# Designing a minibinder for a Barnesiella FHA domain

How can a small protein grip a surface made mostly of loops, where exposed backbone groups and charges lie beside greasy side chains? That is the problem posed by this site on an FHA domain-containing protein from Barnesiella. All structures and binding effects here are computed, not measured.

Target: MKQVICPKCGKTFSFDESRYDASCNISFICPACRKRFLMTLPEIDACHKNDIDTSLGFITVLENAFGYRQEFPLHAGDNIIGRASKGTEVDIPIETSDMSMDRRHCIINVKEKGNRPILTVRDNPSLTGTFLRHELLSDRERAVLHDGDVVTIGATTFIVHIPDEEDEEYFE

Starting binder, 82 residues: GYRRGLGPNAPEYVMPMKGLKPSQRVVIYVDEENGIVEAFIESPEELEDPEKMIKRVYRLVNKILREMGIKNIKSMSIEIVQ

Predicted structure:
């Protein structure tokens, strides 16, 4: 399984790459915006590094015994985060063997107010809880996220990246 | 190789959990090949409700085993350690 990022809306979704070689143009229909696009495997790999729109923030999932480092852009509205599973679709499907992470574990909401996004995190609820800066989020708590915040779900940790202070250098 | 039920490559969960303070954590070893699970509640401080935490860890272990598709367990232990 490999992840592809829709070049039109930034939605990340998975596909089975085993049926294709590097020369194939693969046709996708984005599950969020429904627009069709074509990519080859090399283009999909390059997109993860150079063409990802992170203006609303992104998360970096840290490598551990269960999974490799992963990065996911955030989209406006609710971003449901959880362990990728064949029968469950979420906005941020983390590829991992961390079975303590729920398939729907926590939610990051992004609101575009003014010139900068406002991000909050809440538990969905989960079996083990959602930890922000090493503190358990209470029931129904919607905690504001800042650049560099550390979130732990199950045995897996991700870092939140938010564009900040730099937006204040622009007029209007 | 390692014959006491846990191999050197057995998965190790090291994690926080509801009901634990920041100084406390859960450590879980799952050895699928040998059907062995060892879980530890590491607690330098006295637990507020040890029986409740053991039940929570038991539920977590069972969730992990179900998600891994493991049907036969030969041995399971949950211990509180300081």

The binder meets the site with its first strand, the following loop and its first helix. Each candidate mutates the running best, which is initially the starting binder.

## Candidate 1

Problem: Helix residue K63 forms a salt bridge with target D102, hydrogen-bonds to the M99 backbone, touches L127 and lies near the like-charged R83. How does K to H at position 63 affect complex formation?

Solution: It is predicted to be about unaffected, so the running best stays. Histidine keeps the hydrogen bond and the L127 contact. Losing the salt bridge may be offset by relieving repulsion from R83.

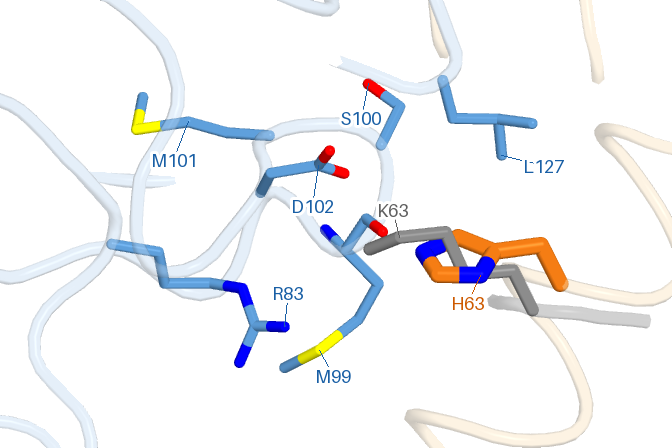
K to H at position 63 near target R83, M99, D102 and L127, with the old side chain gray, the new one orange and target residues blue. These views use one predicted model apiece and draw its polar contacts as dashes; the text follows the consensus of the predictions, so the two can differ.

## Candidate 2

Problem: Strand residue Y13 lies against target F66, D98 and S100 and hydrogen-bonds to the S97 and M99 backbone. With Y to F at position 13 plus K to H at position 63, is binding tighter or looser?

Solution: Far looser, the prediction says. F13 still touches target F66 and D98, but both hydrogen bonds vanish, as does the one from position 63. Since histidine alone was neutral, the missing tyrosine hydroxyl is the likely cause.

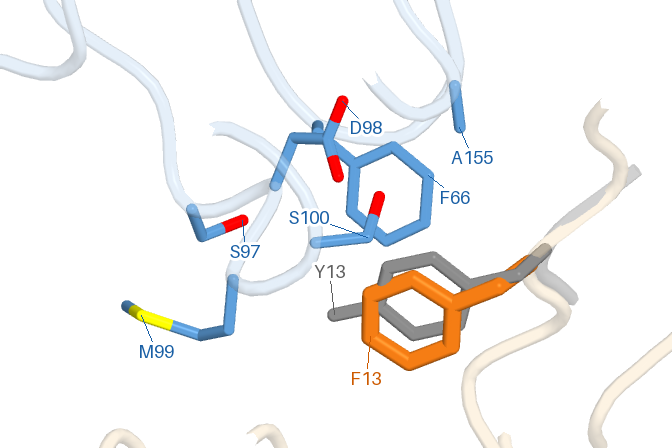
Y to F at position 13, beside target F66, S97, D98, M99 and S100.

## Candidate 3

Problem: On the helix, L60 contacts target S100, L127 and T128, while E67 pairs with R83 and touches M99. With L to H at position 60 and E to M at position 67, would the complex be more or less stable?

Solution: Much less stable in the model, which finds no reliable binding arrangement. Making a greasy contact polar and removing a charge partner could each hurt, but their effects cannot be separated.

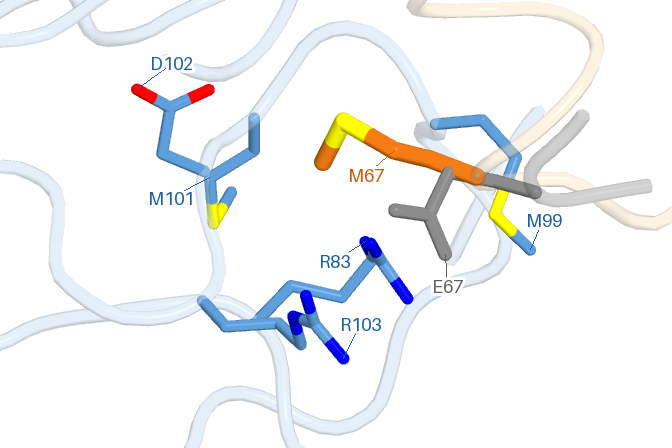
E to M at position 67, overlaid on the earlier design's pose near target R83, M99 and R103.

## Candidate 4

Problem: Loop residue M17 rests on target T128. In the model, does M to I at position 17 tighten or loosen the complex?

Solution: It loosens the modelled complex greatly. Isoleucine still touches T128, while binder K63 loses its hydrogen bond to target M99. The contacts explain little, though branching next to the backbone may strain this loop.

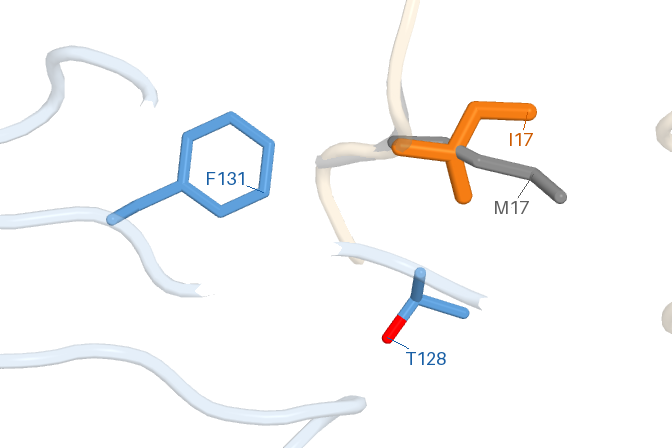
M to I at position 17, beside target T128 and F131.

## Candidate 5

Problem: Strand residue P11 only grazes target F66. What do P to I at position 11 and K to H at position 63, at the salt bridge to target D102, do to complex formation?

Solution: It is predicted to be favoured, and both mutations enter the running best. I11 settles against target F66, H63 keeps the M99 hydrogen bond, and binder M68 gains contact with M99. Histidine alone changed little, so the gain probably comes from isoleucine covering the aromatic ring.

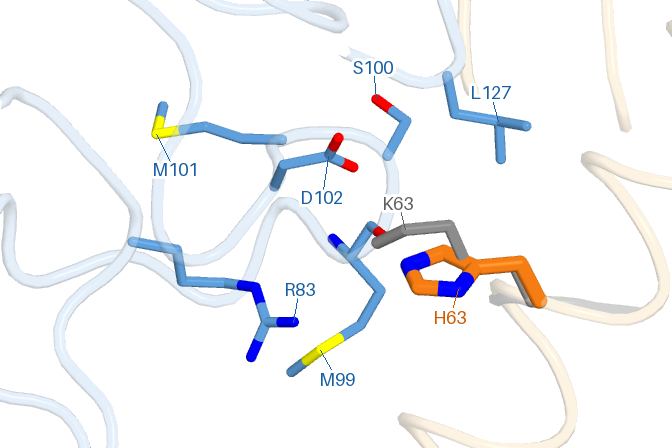
K to H at position 63, among target R83, M99, D102 and L127.

## Candidate 6

Problem: H63 now hydrogen-bonds to the target's M99 backbone and contacts L127. Does H to D at position 63 make binding tighter or looser?

Solution: Much looser, by prediction. Aspartate hardly reaches L127, and binder positions 63 and 13 both lose their hydrogen bonds to M99. Unlike lysine or histidine, it is short and normally cannot donate a side-chain hydrogen bond. Target D102 may also repel it.

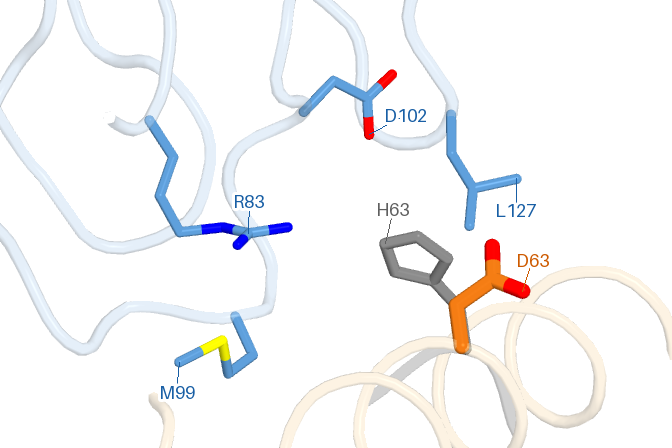
H to D at position 63, near target R83, M99, D102 and L127.

## Candidate 7

Problem: Strand residue M15 nestles among target S100, T128, G154 and A155, and helix residue I64 touches M99 and S100. Would M to N at position 15 with I to V at position 64 raise or lower the complex's stability?

Solution: Predicted stability falls sharply, and no convincing pose emerges. Both replacements are shorter and asparagine is polar, so lost nonpolar packing is plausible at either position.

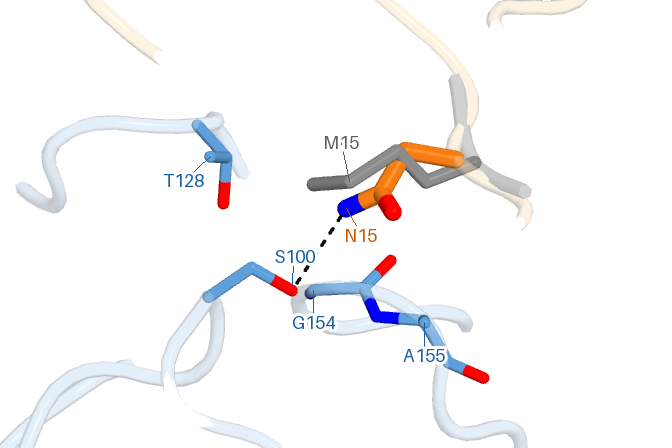
M to N at position 15, with target S100, T128, G154 and A155.

## Candidate 8

Problem: In the running best, M17 just brushes target T128 and F131, and L60 contacts S100, L127 and T128. Do M to I at position 17 and L to F at position 60 tighten or loosen the complex?

Solution: They loosen it greatly in the model. I17 remains marginal, F60 retains only target L127, and binder K18 loses its backbone hydrogen bond to T128. Isoleucine already fared badly alone, so the ring's share is unclear from this pair.

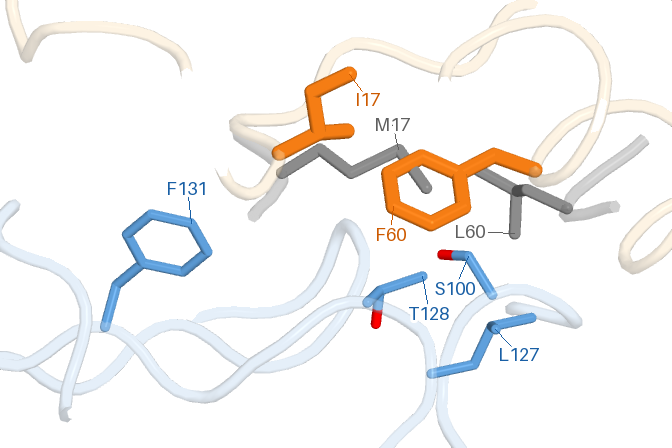
L to F at position 60 and M to I at position 17, near target S100, L127, T128 and F131.

## Candidate 9

Problem: I64 sits against target M99 and S100, while E67 touches M99 and now bridges to both R83 and R103. How does complex formation respond to I to F at position 64 and E to D at position 67?

Solution: It is predicted to be strongly disfavoured. F64 keeps its contacts and D67 both salt bridges, but D67 no longer touches target M99, and binder Y13 loses its hydrogen bond there. The bulkier ring or the shorter acid may shift the fit.

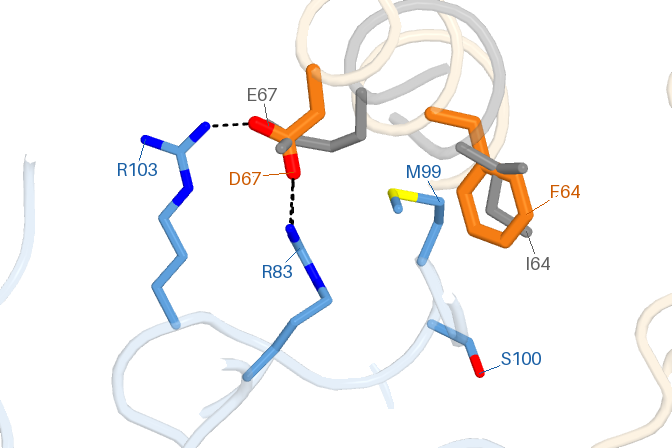
E to D at position 67 and I to F at position 64, with target R83, M99, S100 and R103.

## Candidate 10

Problem: Loop residue K18 hydrogen-bonds to the backbone of target S126 and T128 and touches T128, G129 and L136. I64 contacts target M99 and S100. With K to Q at position 18 and I to L at position 64, is binding tighter or looser?

Solution: The prediction is looser. L64 keeps its partners, but Q18 retains only target L136, and binder L60 loses its packing. Glutamine may lack the reach and charge to hold the target loop, though leucine could contribute too.

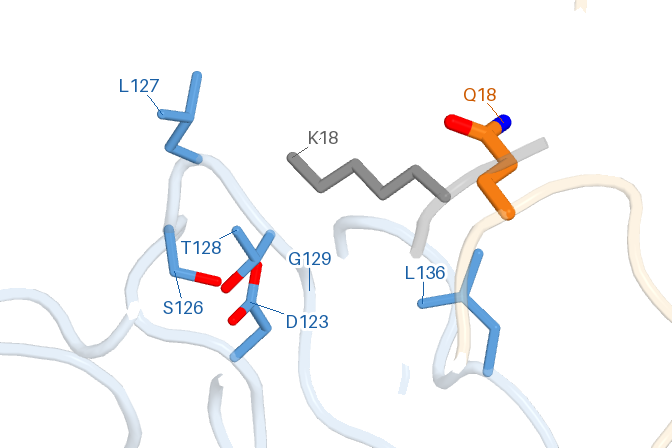
K to Q at position 18, near target S126, T128, G129 and L136.

## Candidate 11

Problem: Y13 contacts target F66, D98 and S100 and hydrogen-bonds to M99, while M17 skims T128 and F131. Would Y to L at position 13 and M to R at position 17 make the complex more or less stable?

Solution: Far less stable, with no dependable pose predicted. Removing both ring and hydroxyl at position 13 is a plausible cause, but the added charge may also matter.

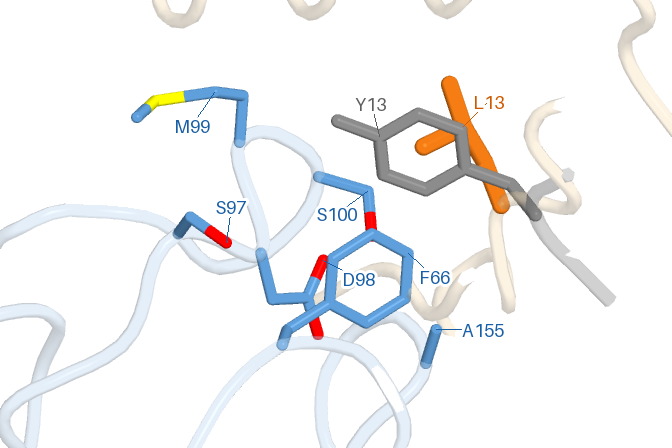
Y to L at position 13, overlaid on the earlier design's pose beside target F66, D98, M99 and S100.

## Candidate 12

Problem: Loop residue P16 rests on target F131 and T152, and K18 holds the S126 and T128 backbone. Do P to W at position 16 and K to Q at position 18 tighten or loosen the complex?

Solution: The modelled complex loosens greatly and has no trustworthy pose. Tryptophan may overcrowd proline's space, and glutamine may again release the target loop. Neither is tested alone.

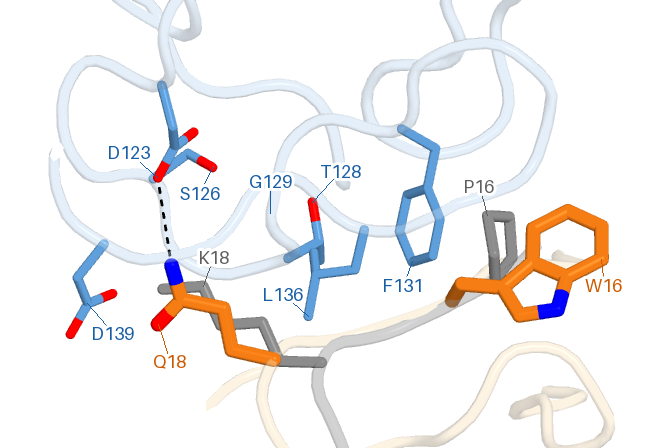
K to Q at position 18 and P to W at position 16, near target S126, T128, F131 and L136.

## Candidate 13

Problem: M17 makes only glancing contact with target T128 and F131. What does M to L at position 17 do to complex formation?

Solution: It is predicted to be favoured, and L17 joins the running best. Leucine packs against target T128, although binder L60 loses touch with L127. It branches farther from the backbone than isoleucine, which may let it fit without straining the loop.

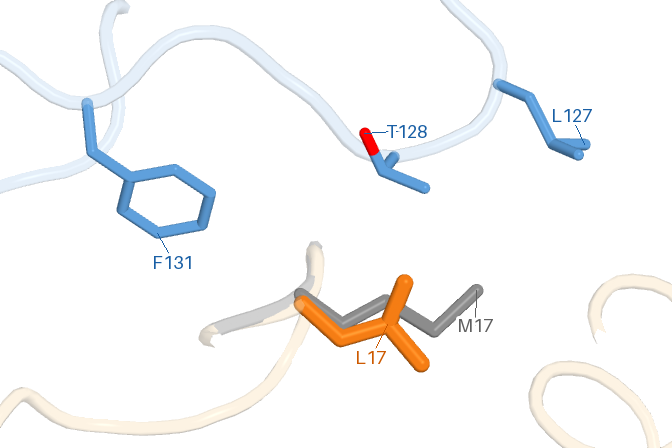
M to L at position 17, beside target L127, T128 and F131.

## Candidate 14

Problem: Loop residue P22 scarcely reaches target H134 and E135. Does P to N at position 22 give tighter or looser binding?

Solution: Neither; predicted binding is about the same, and proline stays. Asparagine gains contact with target H134 while binder R59 loses L127, perhaps an even trade at the edge of the interface.

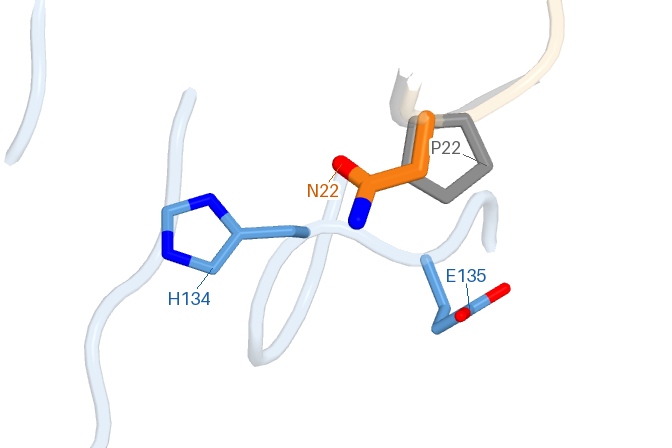
P to N at position 22, near target H134 and E135.

## Candidate 15

Problem: L60 now contacts target S100 and T128. With L to F at position 60 alone, would the complex be more or less stable?

Solution: Much less stable, the model predicts. F60 adds contact with target L127, but binder R59 loses it, and the hydrogen bonds from K18 to target T128 and from H63 to target M99 disappear. The larger ring probably pushes its neighbours out of position.

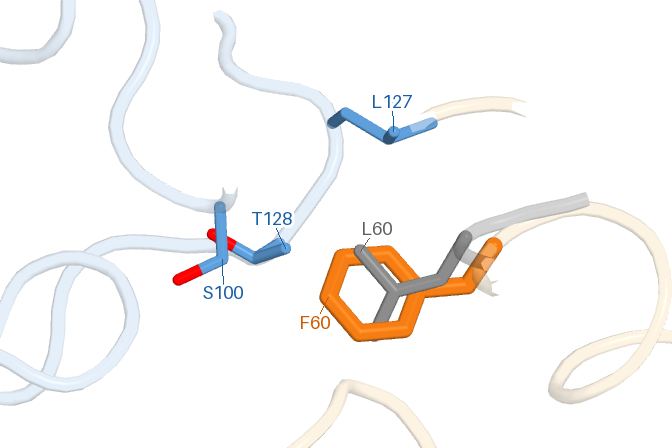
L to F at position 60, among target S100, L127 and T128.

## What this target wants

The best design is candidate 13, carrying P to I at position 11, M to L at position 17 and K to H at position 63. It is predicted to bind better than the start, with a confidently modelled interface.

Final binder: GYRRGLGPNAIEYVMPLKGLKPSQRVVIYVDEENGIVEAFIESPEELEDPEKMIKRVYRLVNHILREMGIKNIKSMSIEIVQ

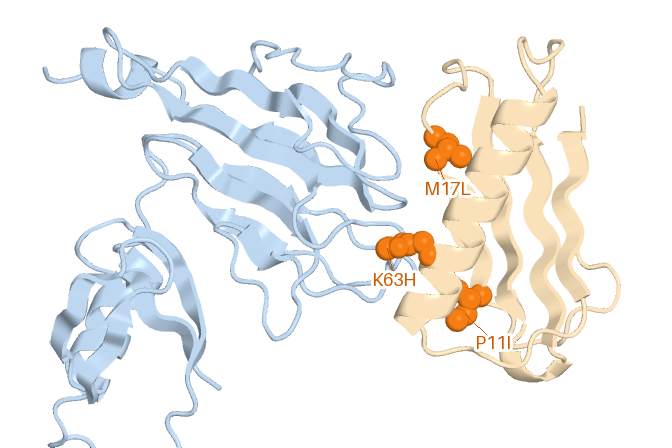
The final complex, with the target pale blue, the binder pale orange and side chains that differ from the start as orange spheres.

On the binder's strand and loop, the predictions favour nonpolar I11 against target F66, Y13 with its hydroxyl toward the M99 backbone, and L17 against T128. On the helix, they favour leucine's size at position 60 and a hydrogen-bond donor, histidine or lysine, at position 63.

They also support keeping nonpolar M15, compact P16, long and positive K18, aliphatic I64, and acidic E67 opposite target R83 and R103, although these were only mutated in pairs.

The predictions argue against phenylalanine at position 13 or 60, isoleucine at position 17 and aspartate at position 63. Overall, they favour added nonpolar contact that leaves the hydrogen bonds to the target's loop backbone intact.